User: The target is a response regulatory domain-containing protein from the Patescibacteria group.

Target sequence: MKVLIIEDDLFFQKFYSTKLTEVGFTADVASDGEQGIAKAREFMPDLIILDIIMPKRDGFGFLEDVAQDEGLKKIPILVFSTLGQEQDVQKALSLGAVGYVNKTFFDFDKLKERIEEAIKAKRP

Starting nanobody, numbered sequentially like the target: EVQLVESGGGLVQPGRSLTLSCAASGFTVSLKLLGWYRQAPGKQRELVAAIFIRDTMYADSVKGRFTISRDNAKNSIYLQMNSLRPEDTALYYCARSVKERYYPSYTYWGQGTQVTVSS

Predicted structure:
Amino acid sequence: MKVLIIEDDLFFQKFYSTKLTEVGFTADVASDGEQGIAKAREFMPDLIILDIIMPKRDGFGFLEDVAQDEGLKKIPILVFSTLGQEQDVQKALSLGAVGYVNKTFFDFDKLKERIEEAIKAKRP
Amino acid sequence: EVQLVESGGGLVQPGRSLTLSCAASGFTVSLKLLGWYRQAPGKQRELVAAIFIRDTMYADSVKGRFTISRDNAKNSIYLQMNSLRPEDTALYYCARSVKERYYPSYTYWGQGTQVTVSS
Repeated sequence: MKVLIIEDDLFFQKFYSTKLTEVGFTADVASDGEQGIAKAREFMPDLIILDIIMPKRDGFGFLEDVAQDEGLKKIPILVFSTLGQEQDVQKALSLGAVGYVNKTFFDFDKLKERIEEAIKAKRP
Repeated sequence: EVQLVESGGGLVQPGRSLTLSCAASGFTVSLKLLGWYRQAPGKQRELVAAIFIRDTMYADSVKGRFTISRDNAKNSIYLQMNSLRPEDTALYYCARSVKERYYPSYTYWGQGTQVTVSS
């Protein structure tokens, strides 16, 4: 399965990519919401891991753009962010994210399971 | 003032062990992505090991030989390097991810500590 990571922090990009590869996913990265759209079209991932805090086009902007794209809006989007305020969570979900994970409290040993749950939730 | 100060490098023979330390000041290490990068002469800097909260990752070249750890009371991270090889010779940097809501993200680097593995 293919996972696209949309995250501007190069250190977190490498951390995610290594953890995903360890559990058997093919990973690609994008550094902002604009590059994220281009990469999603090119690779057609099975799931997107999306950070909210990014320069240029942030995670909310990415969610808005995907919602307007008939080819991309079917891809499950799981938000991983250090933002934990209820208003940020509700905004992401209202824009079409299938889940919201606070990466500060997330156990990365559960990463594969969480991804598979998100994919199933989008495909009843 | 944010600082990362590495120590513990040195000259060692192949097969021996070293422990690197990184003392942090100006921030607390407990909820940050921190790690160790290394740069061998003529090569690009590469991530060796990282720790985020309770999760760790390692480069394939060091898996099973190196262990990263964090001591929140001493505000420090460590790299235990076992079964050292000449290929591990490099300048080792402590690093942290810096991510803020209104800033582009970047990596903050220490000054580095030299590890030389020579037969």

Expert: Structures and outcomes alike are computed, with each effect judged by a predicted score and nothing measured in a lab.

User: What does p.Gly35Phe do in the binder's CDR1?

Expert: This candidate is predicted to bind far worse. Gly35 only grazes the target's Phe11, and with phenylalanine there the binder cannot be placed reliably. A bulky ring may simply lack room.

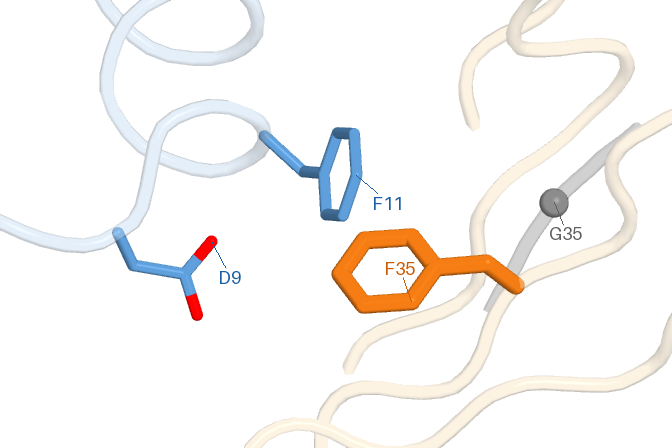
The binder's p.Gly35Phe is shown with target Asp9 and Phe11, with the old side chain gray, the new one orange and target residues blue. Dashes in these pictures mark polar contacts in a single prediction; a bond that most other predictions lack is treated as absent in the text.

User: How about p.Leu33Ile in CDR1 with p.Asp55Glu in CDR2?

Expert: The pair is far inferior by the score. In the parent sequence, Leu33 rests against target Phe11, Phe12 and Phe15, while Asp55 hydrogen-bonds to the backbone of target Phe108, near the acidic Asp107 and Asp109. The candidate yields no dependable complex, so contacts cannot show which replacement is responsible.

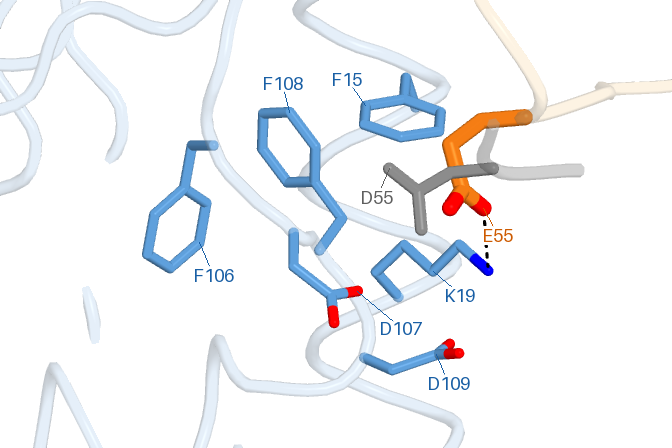
The replacement p.Asp55Glu is shown with target Phe15, Asp107, Phe108 and Asp109.

User: And p.Leu33Pro with p.Glu100Arg in CDR3?

Expert: Together they are predicted to bind better, and this becomes the parent sequence. Pro33 keeps contact with target Phe11 and Phe12 but gives up Phe15. Arg100, like the glutamate before it, only brushes target Ile53. Proline may stiffen CDR1, and the charge reversal may suit the acidic site, but this candidate does not separate them.

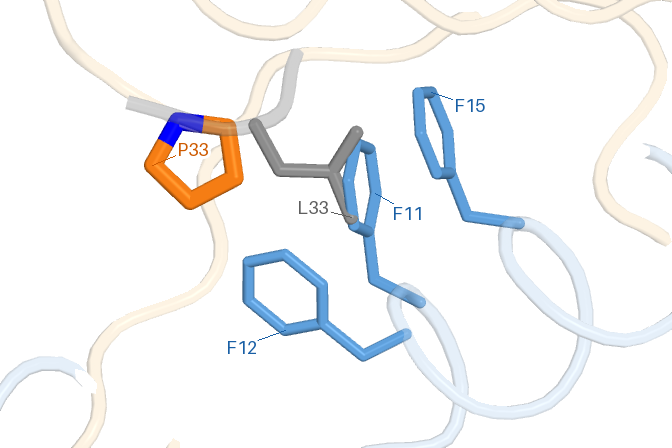
The replacement p.Leu33Pro appears with target Phe11, Phe12 and Phe15.

User: What happens with p.Asp55Asn alone?

Expert: It is superior by the score and is carried forward. The binder's Asp55 holds a negative charge close to target Asp107 and Asp109. Asparagine is similar in size but neutral: it stays against target Phe108 and hydrogen-bonds to the backbone of Phe106 and Phe108. The gain probably comes from removing repulsion and supplying a hydrogen-bond donor.

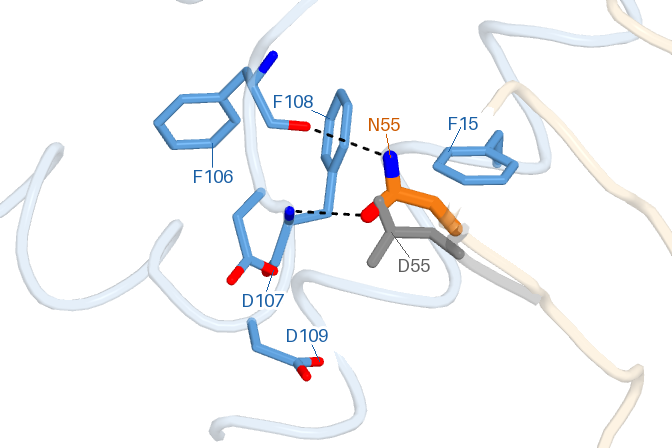
Target Phe106, Asp107, Phe108 and Asp109 are drawn around p.Asp55Asn.

User: What about p.Asn55Asp with p.Met57Phe, both in CDR2?

Expert: Predicted binding is far worse. Asp55 loses the backbone hydrogen bonds and again faces the target's two aspartates. Phe57 keeps methionine's contacts with target Phe15 and Thr18 and adds Lys14, while binder Ala50 loses target Phe15. Restoring the charge undoes a gain, and the rigid ring may add its own cost.

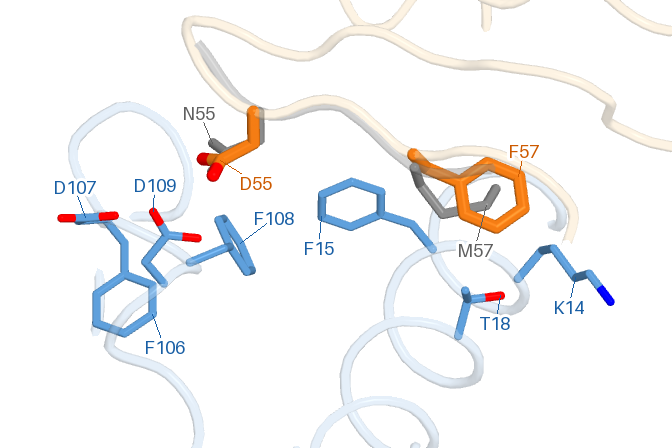
The replacements p.Asn55Asp and p.Met57Phe appear with target Lys14, Phe15, Thr18, Asp107 and Asp109.

User: How do p.Leu34Tyr in CDR1 and p.Val98His in CDR3 fare?

Expert: They are inferior by the score. Either residue at binder position 34 scarcely reaches target Phe11, and His98 loses valine's faint contact with target Asp9. Binder Tyr37 and Phe52 actually gain packing against the target, so the contacts do not explain the decline.

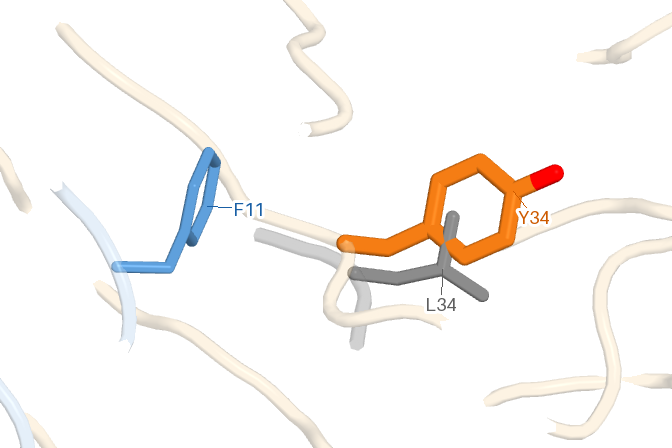
The replacement p.Leu34Tyr is shown beside target Phe11.

User: What does p.Ser30Arg do in CDR1?

Expert: It is predicted to bind about as well, and the parent sequence stays. Neither serine nor arginine makes a lasting contact with the target, which fits a position outside the interface.

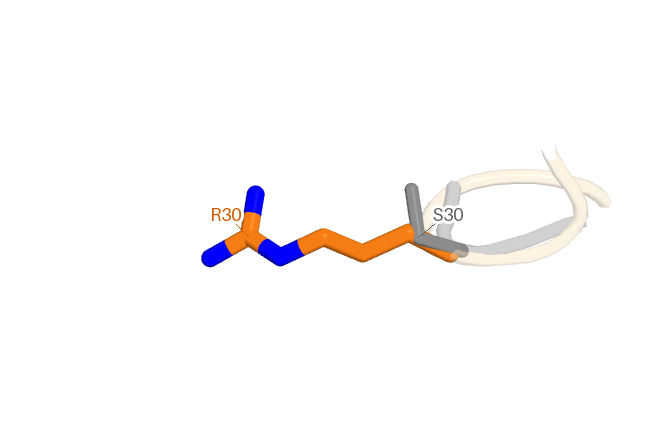
The replacement p.Ser30Arg is shown with no target residue near enough to draw.

User: And p.Phe52Val with p.Met57His in CDR2?

Expert: By the score, this candidate is far inferior. In the parent sequence, Phe52 lies against target Phe12, Lys103 and Thr104, and Met57 against target Phe15 and Thr18. No trustworthy arrangement emerges for the candidate. Shrinking one side chain and making the other more polar plausibly removes too much hydrophobic packing.

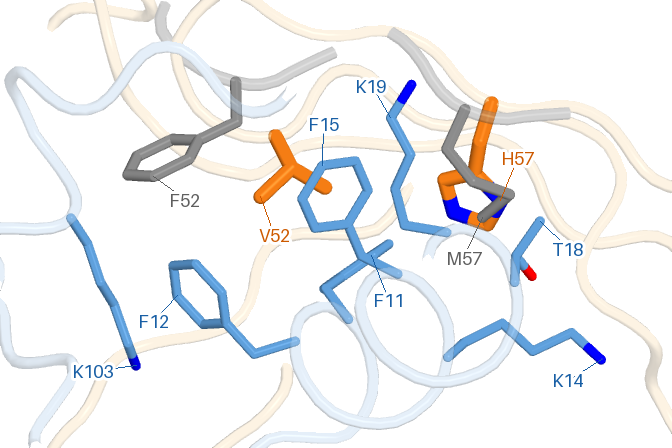
The replacements p.Phe52Val and p.Met57His appear with target Phe12, Phe15, Thr18 and Lys103.

User: What about p.Pro33Thr with p.Ile53Leu in the binder's CDR2?

Expert: The pair is predicted to bind much worse. Thr33 retains target Phe11 but loses Phe12, and Leu53 meets target Phe105 where isoleucine meets Thr104. Binder Ala50 also loses target Phe15, although other contacts form. A polar threonine may suit the aromatic patch poorly, but either replacement could be responsible.

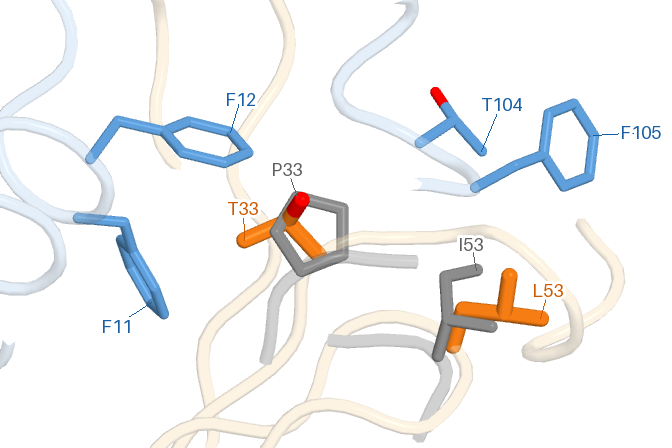
Target Phe11, Phe12, Thr104 and Phe105 accompany p.Pro33Thr and p.Ile53Leu.

User: How does p.Ile53Gly fare with p.Thr107His in CDR3?

Expert: This candidate is superior by the score and becomes the parent sequence. Gly53 keeps only a trace of isoleucine's contact with target Thr104, but binder Leu31 now settles against target Thr104 and Phe105, and binder Phe52 gains target Phe11. His107 lightly touches target Asp9 and Phe11, whereas threonine has no steady partner. Glycine may let the neighbouring loop approach, though the credit cannot be divided.

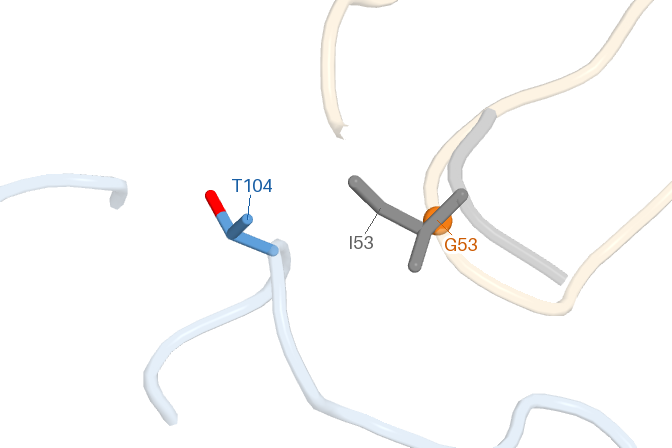
The replacement p.Ile53Gly is shown beside target Thr104.

User: What follows from p.Gly53Ser with p.Ser97Val in CDR3?

Expert: Predicted binding is worse. Ser53 gains a hydrogen bond to the backbone of target Thr104. Val97 contacts target Asp9, Phe11 and Phe12 but lacks serine's hydrogen bond to Asp9. Binder Phe52 also loses target Phe11, and binder Lys99 loses target Asp9. Depriving that aspartate of a polar partner may outweigh the additions.

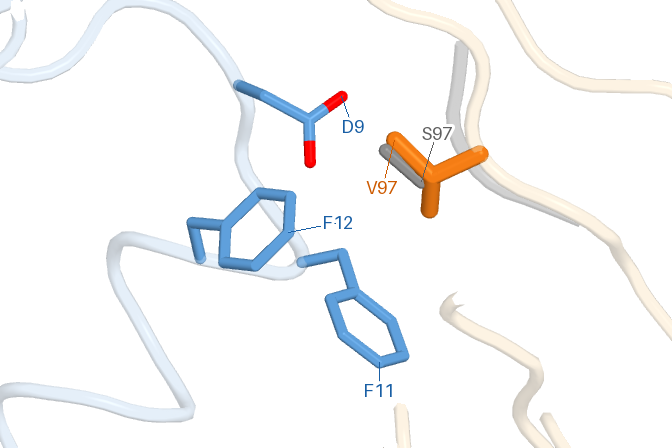
The replacement p.Ser97Val appears with target Asp9, Phe11 and Phe12.

User: And p.Arg54Gln in CDR2?

Expert: The score is essentially level, so the parent sequence keeps arginine. Arg54 lies against target Asp107, while glutamine has no persistent contact. That interaction apparently contributes little, despite the opposite charges.

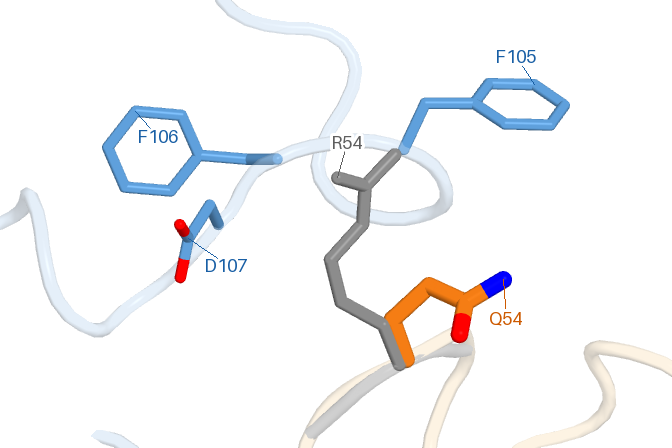
Target Phe105, Phe106 and Asp107 are drawn with p.Arg54Gln.

User: What about p.Gly53Leu with p.Val98Leu?

Expert: They are predicted to bind far worse. Before and after, these positions only skim target Thr104 and Asp9, respectively. However, binder Leu31 loses target Thr104 and Phe105, and binder Arg54 loses target Asp107. Bulk at position 53 may displace Leu31, although Leu98 could also contribute.

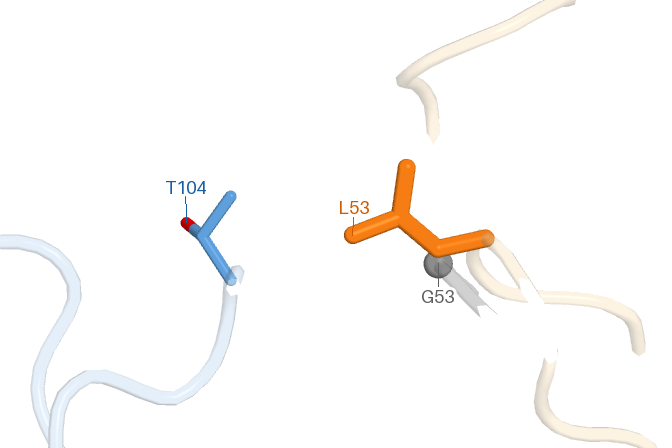
The replacement p.Gly53Leu appears beside target Thr104.

User: How do p.Gly53Asn and p.Met57Asp compare with the parent sequence?

Expert: They are far inferior by the score. Asn53 adds a hydrogen bond to the backbone of target Thr104. Met57 lies along target Lys14, Phe15 and Thr18; Asp57 contacts Phe15, Thr18 and Lys19 and hydrogen-bonds to Thr18, but sits near the target's negative Glu22. Repulsion and a charge against a hydrophobic surface may cost more than the new bonds return.

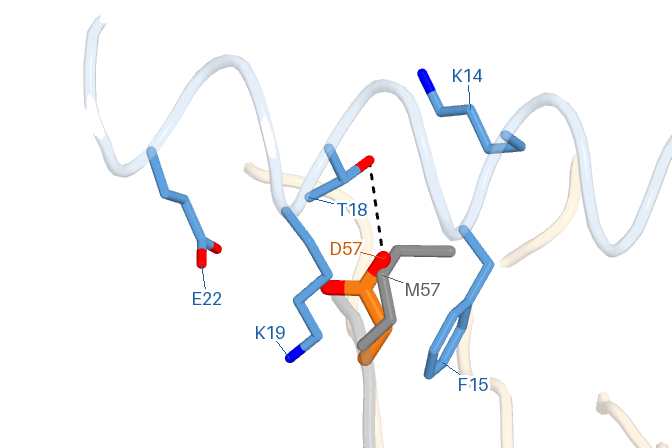
The replacement p.Met57Asp is shown with target Lys14, Phe15, Thr18, Lys19 and Glu22.

User: What does p.Gly53Val do with p.Pro104Ile in CDR3?

Expert: This candidate is predicted to bind much worse. Val53 presses on target Thr104, while binder Leu31 loses both that residue and Phe105, and binder Phe52 loses target Phe11. Ile104 preserves proline's contact with target Pro55. Crowding at position 53 is again plausible, as is a less rigid CDR3.

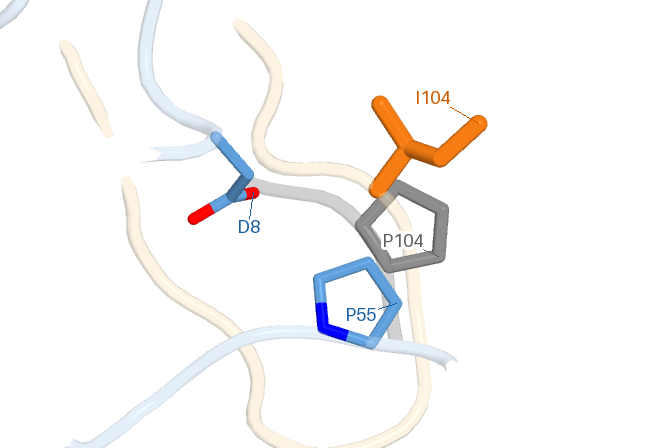
Target Asp8 and Pro55 accompany p.Pro104Ile.

User: And p.Pro33Leu by itself?

Expert: It is inferior by the score. Leucine keeps target Phe11 and Phe12 and adds Phe15, but its neighbours rearrange: binder Phe52 trades target Phe11 for Phe15, binder Asn55 loses Phe15, and binder Tyr37 and His107 gain packing on Phe11. This single replacement shows that proline is favored here, perhaps because loop shape matters more than extra reach.

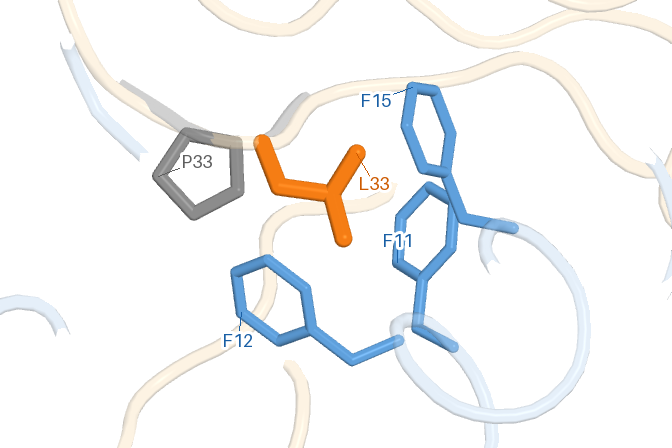
The replacement p.Pro33Leu is shown with target Phe11, Phe12 and Phe15.

User: What about p.Asn55Glu with p.Ser105Arg in CDR3?

Expert: Predicted binding is far worse. In the parent sequence, Asn55 bonds to the backbone of target Phe106 and Phe108, and Ser105 bonds to target Asp8 through both backbone and side chain. The candidate's placement is too uncertain to read. Glutamate may revive the repulsion, and arginine may not fit where serine does.

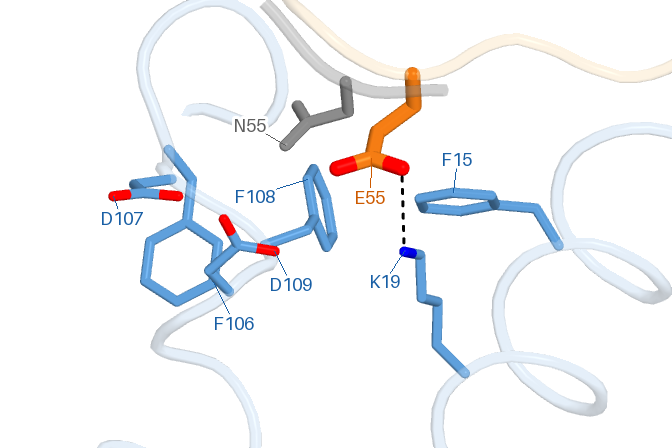
The replacement p.Asn55Glu appears with target Phe106, Asp107, Phe108 and Asp109.

User: How do p.Pro33Ile and p.Pro104Met fare?

Expert: By the score, they are far inferior. Ile33 keeps target Phe12 but loses Phe11, and Met104 loses target Pro55. Binder Leu31, Leu47 and Ala50 also shed contacts, while Phe52 and Met57 gain some. Removing both prolines may reshape the loops and shift the interface.

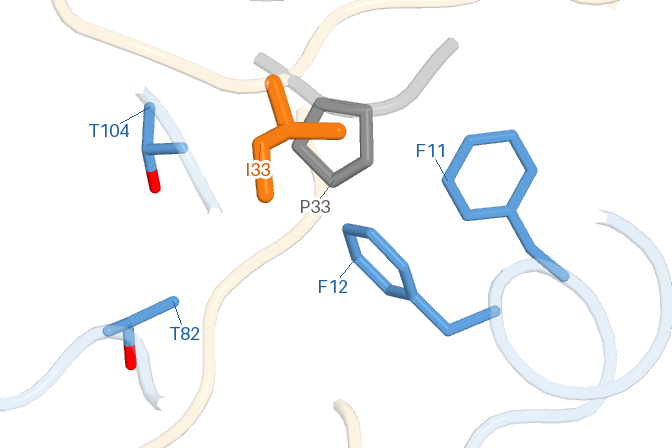
Target Phe11, Phe12, Thr82 and Thr104 are drawn with p.Pro33Ile.

User: Which design is best overall?

Expert: It is the one carrying p.Leu33Pro, p.Ile53Gly, p.Asp55Asn, p.Glu100Arg and p.Thr107His. It is predicted to bind far better than the starting nanobody, and its interface is modelled with confidence.

Final sequence: EVQLVESGGGLVQPGRSLTLSCAASGFTVSLKPLGWYRQAPGKQRELVAAIFGRNTMYADSVKGRFTISRDNAKNSIYLQMNSLRPEDTALYYCARSVKRRYYPSYHYWGQGTQVTVSS

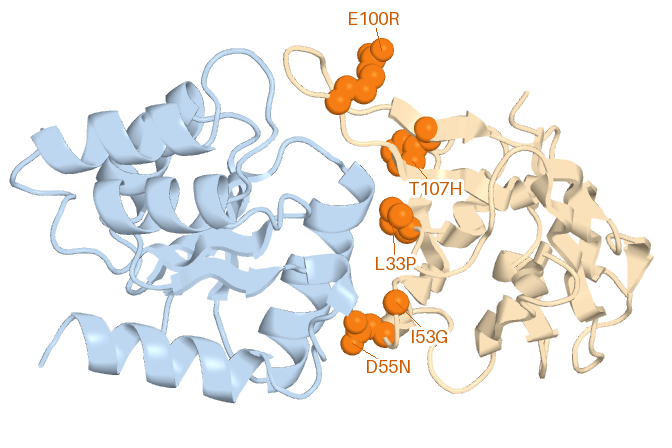
The whole final complex is shown with the target pale blue, the binder pale orange and side chains that differ from the start as orange spheres.

User: What does this target want from a binder?

Expert: The predictions favor hydrophobic cover for the target helix bearing Phe11, Phe12 and Phe15, supplied by binder Pro33, Leu47, Ala50, Phe52 and Met57. At binder position 55, they favor a neutral amide that bonds to the target backbone between Phe106 and Phe108. Pro33 and Asn55 have the clearest support, since single replacements test each.

The target's acidic patch is met by polar partners: binder Lys99 forms salt bridges with target Glu7, Asp8 and Asp51, although no candidate tests it, and binder Ser97 and Ser105 bond to target Asp9 and Asp8. Glycine appears preferable at binder position 53, with Leu31 reaching target Thr104 and Phe105, but that evidence comes entirely from paired replacements. Binder positions 30 and 54 tolerate the changes tried.

The predictions argue against a bulky ring at binder position 35 and a negative charge at 55. Less certainly, they discourage replacing Met57, shrinking Phe52, enlarging Gly53 or giving up Ser97, Pro104 or Ser105, even when the replacement makes new contacts.